Side-chain changes in an antibody Fv against basic phospholipase A2 10

The target, basic phospholipase A2 10: SLLQFNKMIKFETRKSGVPFYAAYGCYCGWGGRRPKDPTDRCCFVHDCCYGKLTKCNTKWDIYSYSLKSGYITCGKGTWCKEQICECDRVAAECLRRSLNTYKNEYMFYPDSRCRGPPEYTC

The starting Fv: VH: QVQLVQSGAEVKKPGASVKVSCKASGYTFTDYFINWMRQAPGQGLEWMGWIIPQDGLTTYADKFQGRVTFTLDTSISTAYMELSRLRSDDTAVYYCAREVDGLGVVAAYWGQGTLVTVSS VL: DVVMTQSPLSLPVTLGQPASISCRSSQSLLLKKFGNMLHWYLQKPGQSPQLLIYLVIIRASGVPDRFSGSGSGTDFTLKISRVEAEDVGVYYCMQSVNGRGTFGQGTKLEIK

This is the structural model for those sequences.
């Protein structure tokens, strides 16, 4: 679920998903045109990951996971639960690797600067 | 058990400053946002901003920008709110509150409130 | 700025009857990856505010299941299935969609 994803983000980055990532750049928020930077690219790839799960309730399905010894581990469950968790885990780890270029000025990026047709495809 | 204990009531004259403290216990202080709100007598709630104890990053509501400063003393798990150039309409109960884990502005645990009275 | 508008501002209710409070925002509160950033608080007489519901539907710890939330985008509703005496107080909706907080004006619930 979105709450579990938010906990993964905080676990990896020490930054809560809201507000640090919920409206960051173009793809962490509303999407559109192109990712602004490596952090925003993590969000673009996460969008793509969820997009493959068209029959899953990506926002609210509760999966099994653990946050132990510095690692995120996805547990067993339905196919949807396992795939959603994998999307979230990979994104949280990507955000961790991109922290060195994180920009506070992108935290509340205006969606008006992201309008237009997508320039990248999954 | 999460607790936020605020400093006592203050009476100030217009033009002065006030500094309200908020001592946290029962959790790891640096892991969670602290929000500040206020409530004038008989009025609704007003969000003033937040501070992130881990790195001191702040956001202030536009209305208070330039008059409010949030600070921390992490060695004693305490947050501070200072409001300067006080006016009579700053009379209010001021609250600190800790976030719901990972949700920033969403306040789950509230201090008891600090009445600040600004009168001539 | 996001403007939050509650209705009604005063809500007298007969004990045991349902109650409903509306909250409208001047712009969408939906964040694609994190849901609708709309929350409800209750301030009982003489007390600090308490979180009631967050993310529209999630009850805070200790909140009875007679409280429920619904809505999306700009229109949201808090419902109490059967009002009890302890529910008296002022209810506030609050948005956090832009990383900043905005409360509604409040709805005072009273037993008539």

None of these binders was made or assayed, and all structures and effects on binding are predictions. Binder residues carry HC or LC for the heavy or light chain, and unlabelled residues belong to the target. Numbering runs sequentially along each chain.

The site combined a largely hydrophobic surface, including Leu3, Val18, Pro19 and Phe20, with polar and charged residues. In the starting model, HC Asp31 paired with Arg14, while HC Glu99 and HC Asp101 paired with Lys10. LC Lys32 and LC Lys33 met Asp47, and LC Phe34 lay between the helix carrying Phe5 and the loop carrying Val18. Each candidate was built on and compared with the template, the best design up to that point.

The first candidate, HC Leu103→Phe, came out far ahead of the starting design in the prediction and became the template. At this CDR-H3 position, leucine had rested against Val18 alone, whereas the ring also reached Leu3 and Asn6. Wider coverage of the helix probably helped in this setting, even though LC Leu55 lost its packing against Leu3.

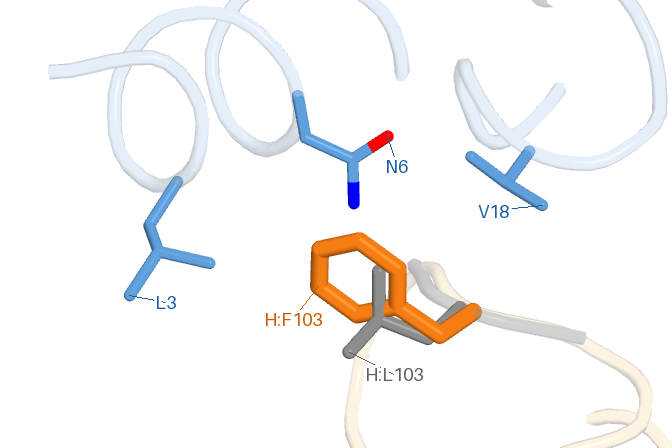
HC Leu103→Phe is shown with Leu3, Asn6 and Val18, with the old side chain gray, the new one orange and target residues blue. Dashes in these pictures mark polar contacts in a single prediction; the discussion ignores those that don't recur across predictions.

HC Asp101→Gln scored below the template and was dropped. The CDR-H3 aspartate had formed a salt bridge with Lys10, and the glutamine made a backbone hydrogen bond to Asn6 instead. A neutral amide cannot balance a lysine's charge, so losing the ion pair with nothing to replace it was the likely cost.

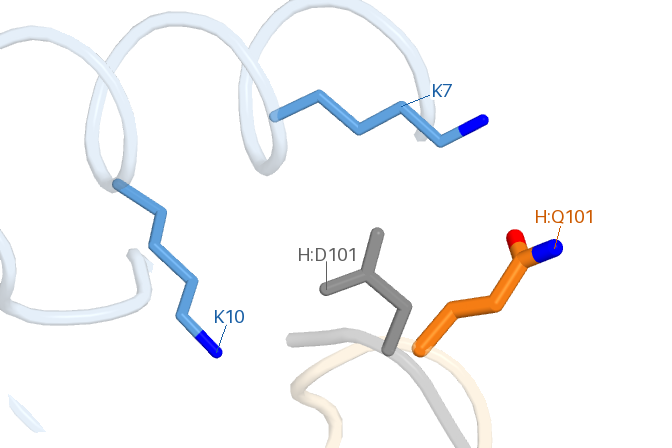
HC Asp101→Gln is shown with Lys7 and Lys10.

LC Leu31→Asp + LC Leu55→Val was predicted to weaken binding greatly and was not kept. In CDR-L1, LC Leu31 had lain against Ala22 and Trp30, but the aspartate retained only Ala22. In CDR-L2, LC Leu55 had grazed Leu2 and Leu3; the valine grazed Trp60, while LC Ile57 and LC Ile58 lost their hold on that ring. Packing on both tryptophans suffered, and either mutation could have been responsible.

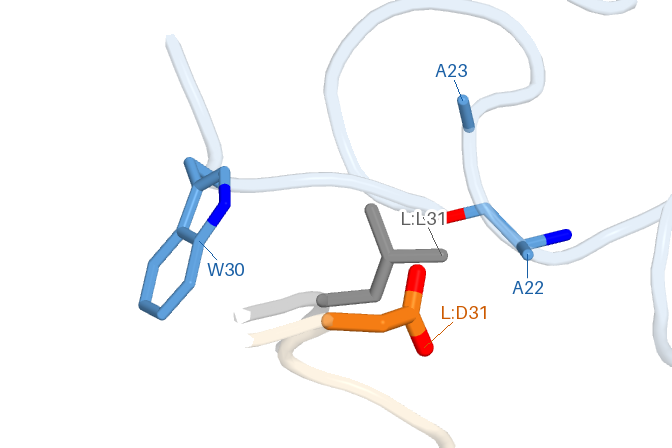
LC Leu31→Asp appears beside Ala22, Ala23 and Trp30.

With LC Gly35→Phe, the candidate fell far behind the template. The CDR-L1 glycine had only brushed Leu2, and the mutant could not be placed reliably on the target, leaving no new contacts to interpret. The ring may have lacked room, or the loop may have needed a backbone shape that glycine adopts more easily.

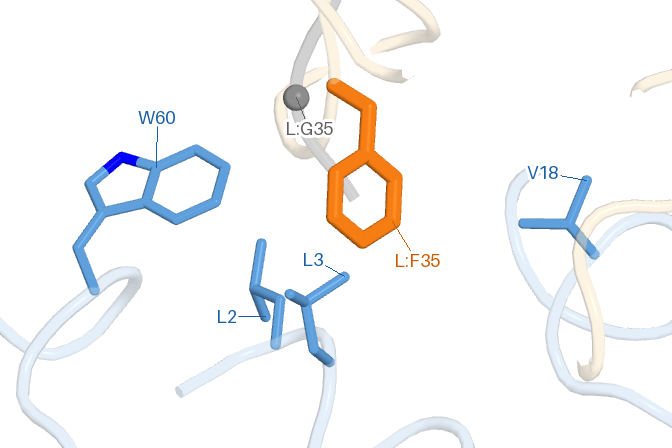
LC Gly35→Phe is drawn with Leu2, Leu3, Val18 and Trp60.

HC Gly102→Leu + HC Phe103→Ile + LC Phe34→Gly scored far below the template. Beforehand, HC Gly102 had made a backbone hydrogen bond to Asn6, HC Phe103 had covered Leu3, Asn6 and Val18, and LC Phe34 had nestled among Phe5, Asn6, Gly17, Val18 and Ala22. The candidate gave no trustworthy bound structure. Removing both rings plausibly stripped away much of the packing, but the three effects could not be separated.

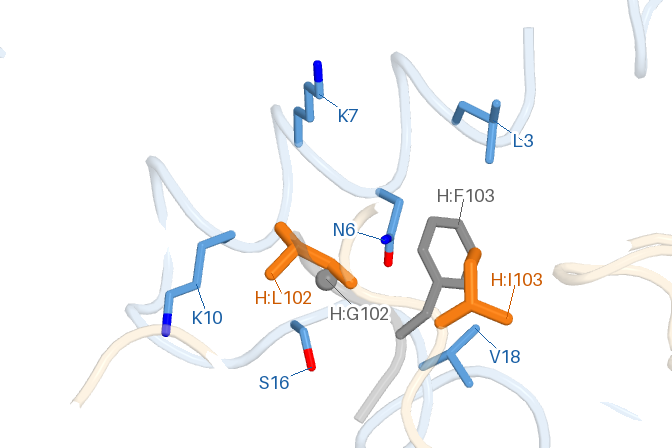
HC Gly102→Leu + HC Phe103→Ile is shown with Leu3, Asn6, Lys7, Lys10, Ser16 and Val18.

HC Gly102→Asp + LC Lys32→Ser came out far behind in the prediction and was discarded. HC Asp102 kept the backbone bond to Asn6, touched Ser16 and took over the Lys10 salt bridge from HC Asp101, while HC Trp50 gained contact with Phe108. LC Lys32 had paired with Asp47 and made a backbone hydrogen bond to Lys59; the serine instead bonded to the Ala22 backbone and sat against Gly29 and Trp30. Losing a positive charge opposite Asp47 was a possible cause, though neither mutation was tried alone.

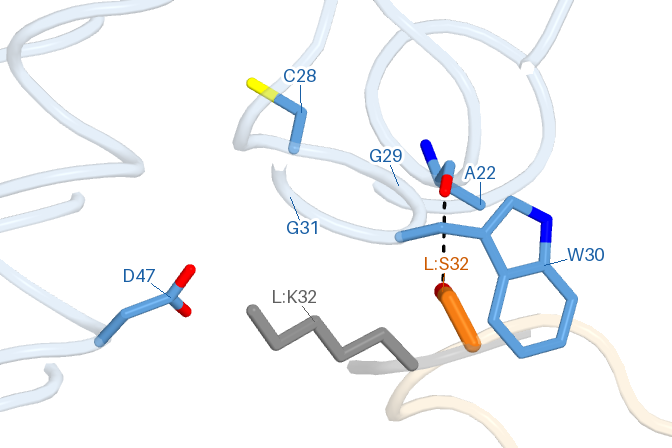
LC Lys32→Ser appears with Ala22, Gly29, Trp30 and Asp47.

HC Gly104→Leu was predicted to weaken binding, so the glycine stayed. It had made only glancing contact with Val18 and Pro19, whereas the leucine packed against Pro19. That added contact did not explain the result; a side chain here may have strained CDR-H3.

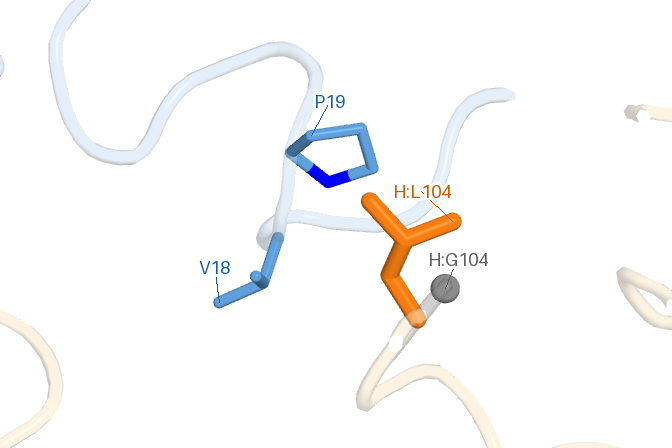
HC Gly104→Leu is shown beside Val18 and Pro19.

HC Tyr32→Leu + LC Tyr54→Phe scored about level with the template, which was retained. The HC position, in CDR-H1, skimmed Lys10 before and after, and the LC framework position likewise skimmed Leu3. Such marginal contacts suggested that neither tyrosine hydroxyl contributed much.

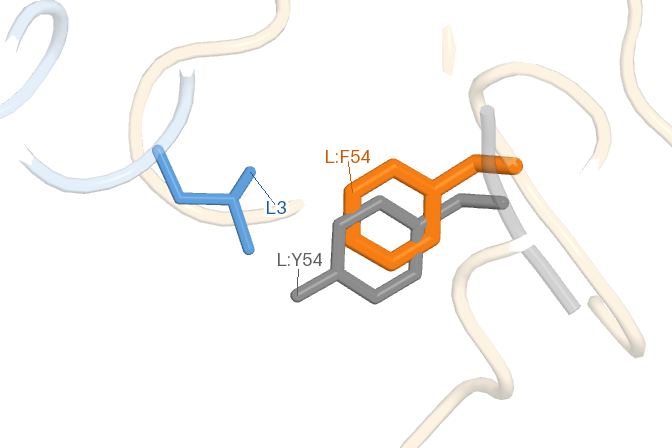
LC Tyr54→Phe is drawn next to Leu3.

The prediction put HC Phe33→Leu + HC Gly102→Ala + LC Phe34→Asn far behind the template. HC Leu33 kept Pro19 but lost Phe20, and LC Asn34 retained only Ala22 from the ring's broad footprint. HC Ala102 leaned on Asn6 and made its backbone hydrogen bond to Val18 instead. The salt bridges from HC Asp101 to Lys10 and from LC Lys32 to Asp47 also disappeared. New contacts elsewhere, with Ser16, Asn104 and Phe108, apparently could not make up for the lost aromatic packing and ion pairs.

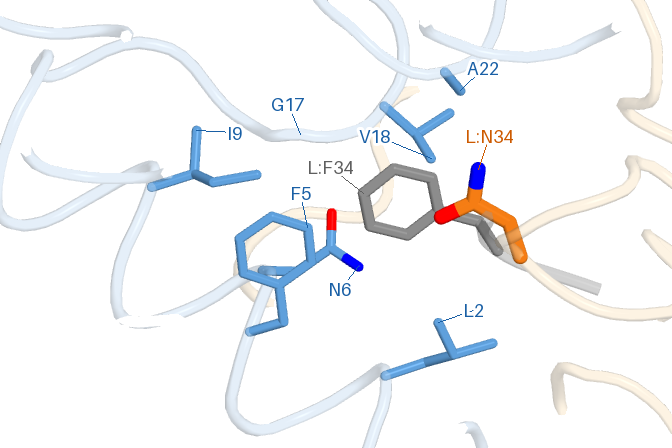
LC Phe34→Asn is shown among Phe5, Asn6, Gly17, Val18 and Ala22.

HC Phe33→Val + LC Phe34→Leu scored far below the template. The HC ring had covered Pro19 and Phe20, and the LC ring had filled the space between Phe5 and Val18; without them, no dependable model of the complex emerged. Both replacements were nonpolar, which suggested that size or flat shape mattered at one or both positions.

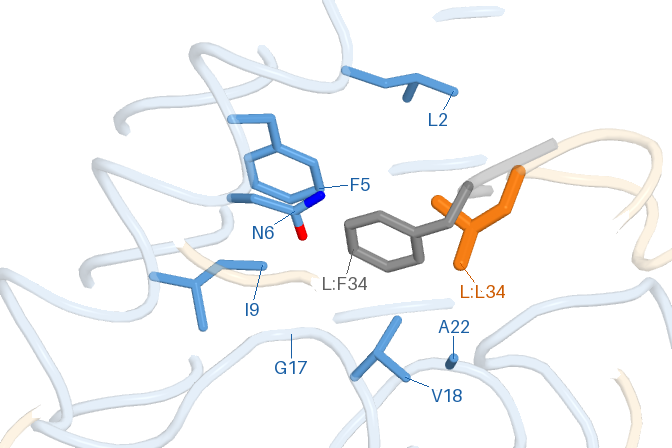
LC Phe34→Leu is shown among Phe5, Asn6, Gly17, Val18 and Ala22.

HC Ile52→Asn + HC Gly102→Asp was predicted to strengthen binding, and both mutations joined HC Phe103 in the template. In CDR-H2, isoleucine had packed against Phe20, which the asparagine hardly reached. HC Asp102 kept the backbone bond to Asn6, added another to Ser16 and paired with Lys10, while HC Asp101 exchanged its Lys10 bridge for a backbone bond to Asn6. This richer polar network was a plausible source of the gain, although the mutations were not separated. The same aspartate had been in a much poorer candidate with LC Lys32→Ser, which cast further suspicion on that serine.

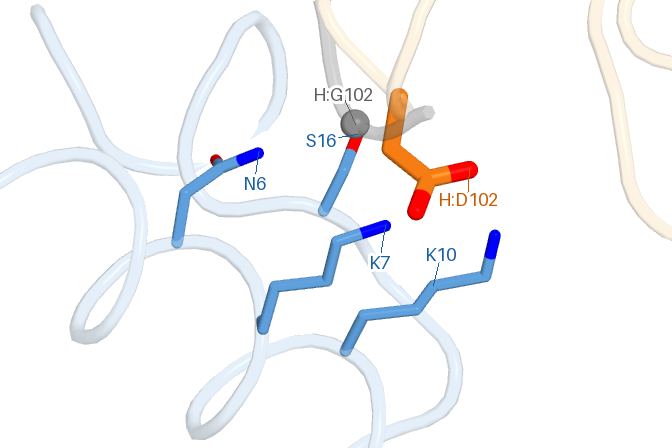
HC Gly102→Asp appears with Asn6, Lys7, Lys10 and Ser16.

HC Asp31→Glu + HC Tyr32→His + HC Phe103→Leu came out ahead in the prediction and became the template. Longer by one methylene, HC Glu31 kept the Arg14 salt bridge and the backbone bond to Lys10, and added a salt bridge with Lys10. HC His32 brushed that lysine, where the tyrosine had lacked a stable contact. HC Leu103 gave up Asn6 but held Leu3 and Val18, and HC Leu57 settled against Phe20. The extra ion pair may have outweighed the loss of the ring, or the ring may have mattered less now that leucine also reached Leu3.

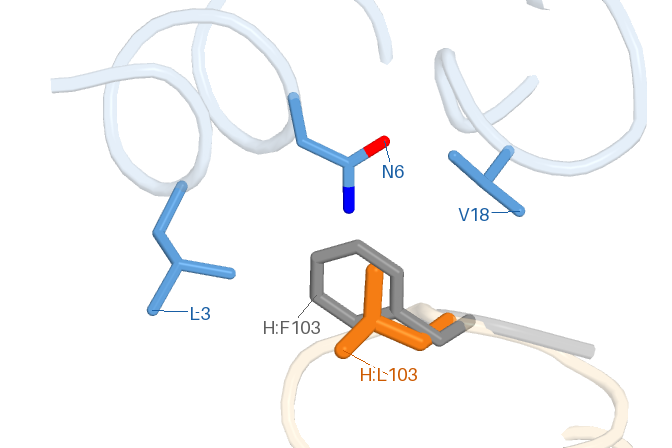
HC Phe103→Leu is drawn with Leu3, Asn6 and Val18.

HC Phe33→Tyr was predicted to weaken binding sharply and was set aside. The tyrosine stayed on Phe20 but lost Pro19. HC Glu31 lost both salt bridges and HC Gln54 its hydrogen bond to the Arg14 backbone, although HC Glu99 gained a bridge to Lys10. Accommodating one hydroxyl seemingly shifted the ring and disturbed the polar contacts nearby.

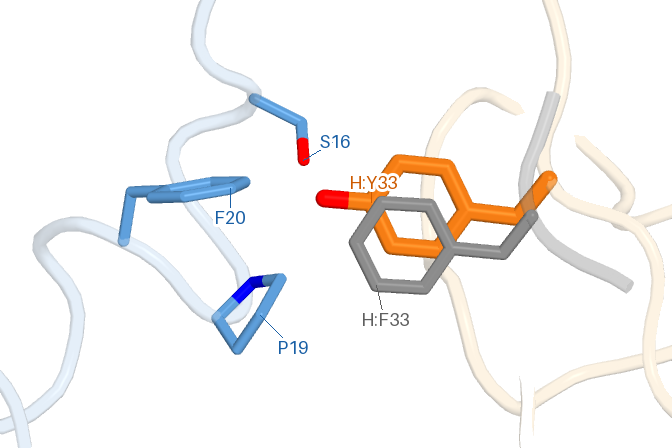
HC Phe33→Tyr is shown with Ser16, Pro19 and Phe20.

HC Leu57→Met left the prediction essentially unchanged and was not adopted. Both side chains rested against Phe20 from CDR-H2, so this contact appeared to accept either of two similarly sized hydrophobic residues.

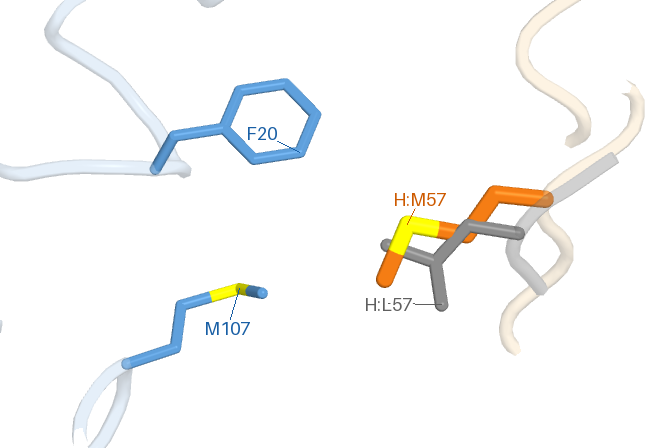
HC Leu57→Met appears beside Phe20 and Met107.

HC Leu103→Tyr + LC Leu55→Tyr scored far below the template. HC Tyr103 kept Leu3 and reached Asn6 but left Val18. LC Tyr55 pressed on Leu3, where leucine had only skirted Leu2, Leu3 and Trp60. Although LC Phe34 gained Ile9, HC Glu31 lost its Lys10 salt bridge, HC Gln54 its bond to Arg14, and HC Leu57 its contact with Phe20. Two bulky rings around Leu3 may have displaced the binder. Since phenylalanine had helped at HC 103, aromatic character there was unlikely to be the whole problem.

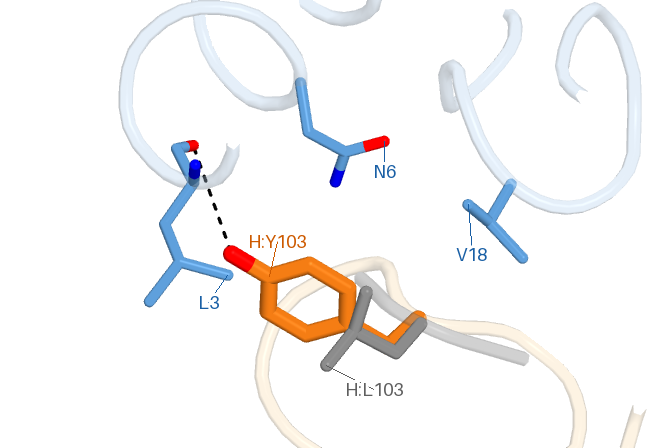
HC Leu103→Tyr is drawn with Leu3, Asn6 and Val18.

LC Met37→Leu came out roughly even with the template and was not carried forward. The CDR-L1 methionine had lain against Val18, which the shorter leucine scarcely met, while LC Leu55 gained packing on Trp60. These changes were either minor or offset each other.

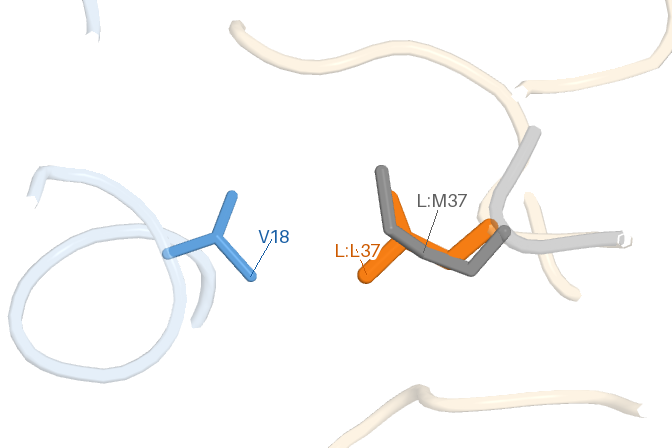
LC Met37→Leu is shown next to Val18.

The best design overall carried HC Asp31→Glu + HC Tyr32→His + HC Ile52→Asn + HC Gly102→Asp, with HC 103 back at leucine and the LC unchanged. It came out far ahead of the start in the prediction, with a confidently modelled interface.

Its sequence: VH: QVQLVQSGAEVKKPGASVKVSCKASGYTFTEHFINWMRQAPGQGLEWMGWINPQDGLTTYADKFQGRVTFTLDTSISTAYMELSRLRSDDTAVYYCAREVDDLGVVAAYWGQGTLVTVSS VL: DVVMTQSPLSLPVTLGQPASISCRSSQSLLLKKFGNMLHWYLQKPGQSPQLLIYLVIIRASGVPDRFSGSGSGTDFTLKISRVEAEDVGVYYCMQSVNGRGTFGQGTKLEIK

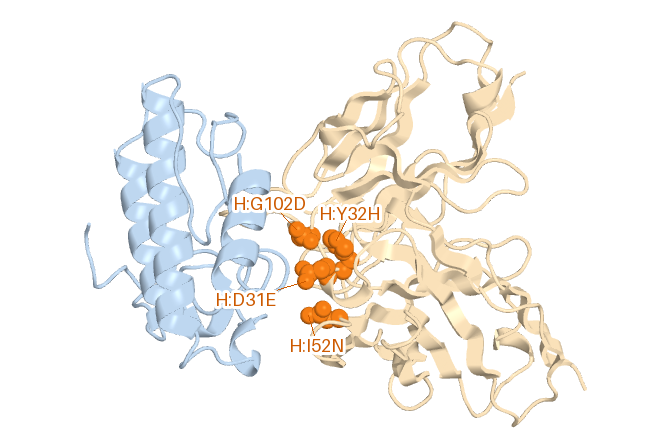
The whole final complex is shown with the target pale blue, the binder pale orange and the side chains that differ from the start as orange spheres.

Against this target, the predictions favored hydrophobic packing flanked by complementary charges. Acidic side chains suited the basic patch, with HC Glu31 facing Lys10 and Arg14 and HC Asp102 facing Lys7 and Lys10, supported by backbone bonds from CDR-H3 to Asn6 and Ser16. LC Lys32 and LC Lys33 supplied positive charge opposite Asp47. Phenylalanine was preferred at HC 33, over Pro19 and Phe20, and apparently at LC 34, between Phe5 and Val18, though the latter was changed only in combinations. HC 103 did best with a nonpolar side chain spanning Leu3 and Val18, while LC Ile57 and LC Ile58 covered Trp60. Leucine and methionine served about equally at HC 57 and LC 37.

The predictions argued against putting bulky residues in place of LC Gly35 or HC Gly104, adding a hydroxyl to HC Phe33, or removing a salt bridge without a substitute. They also disfavored the combinations that shrank LC Phe34, loosened packing on Trp30 and Trp60, or placed a pair of tyrosines against Leu3.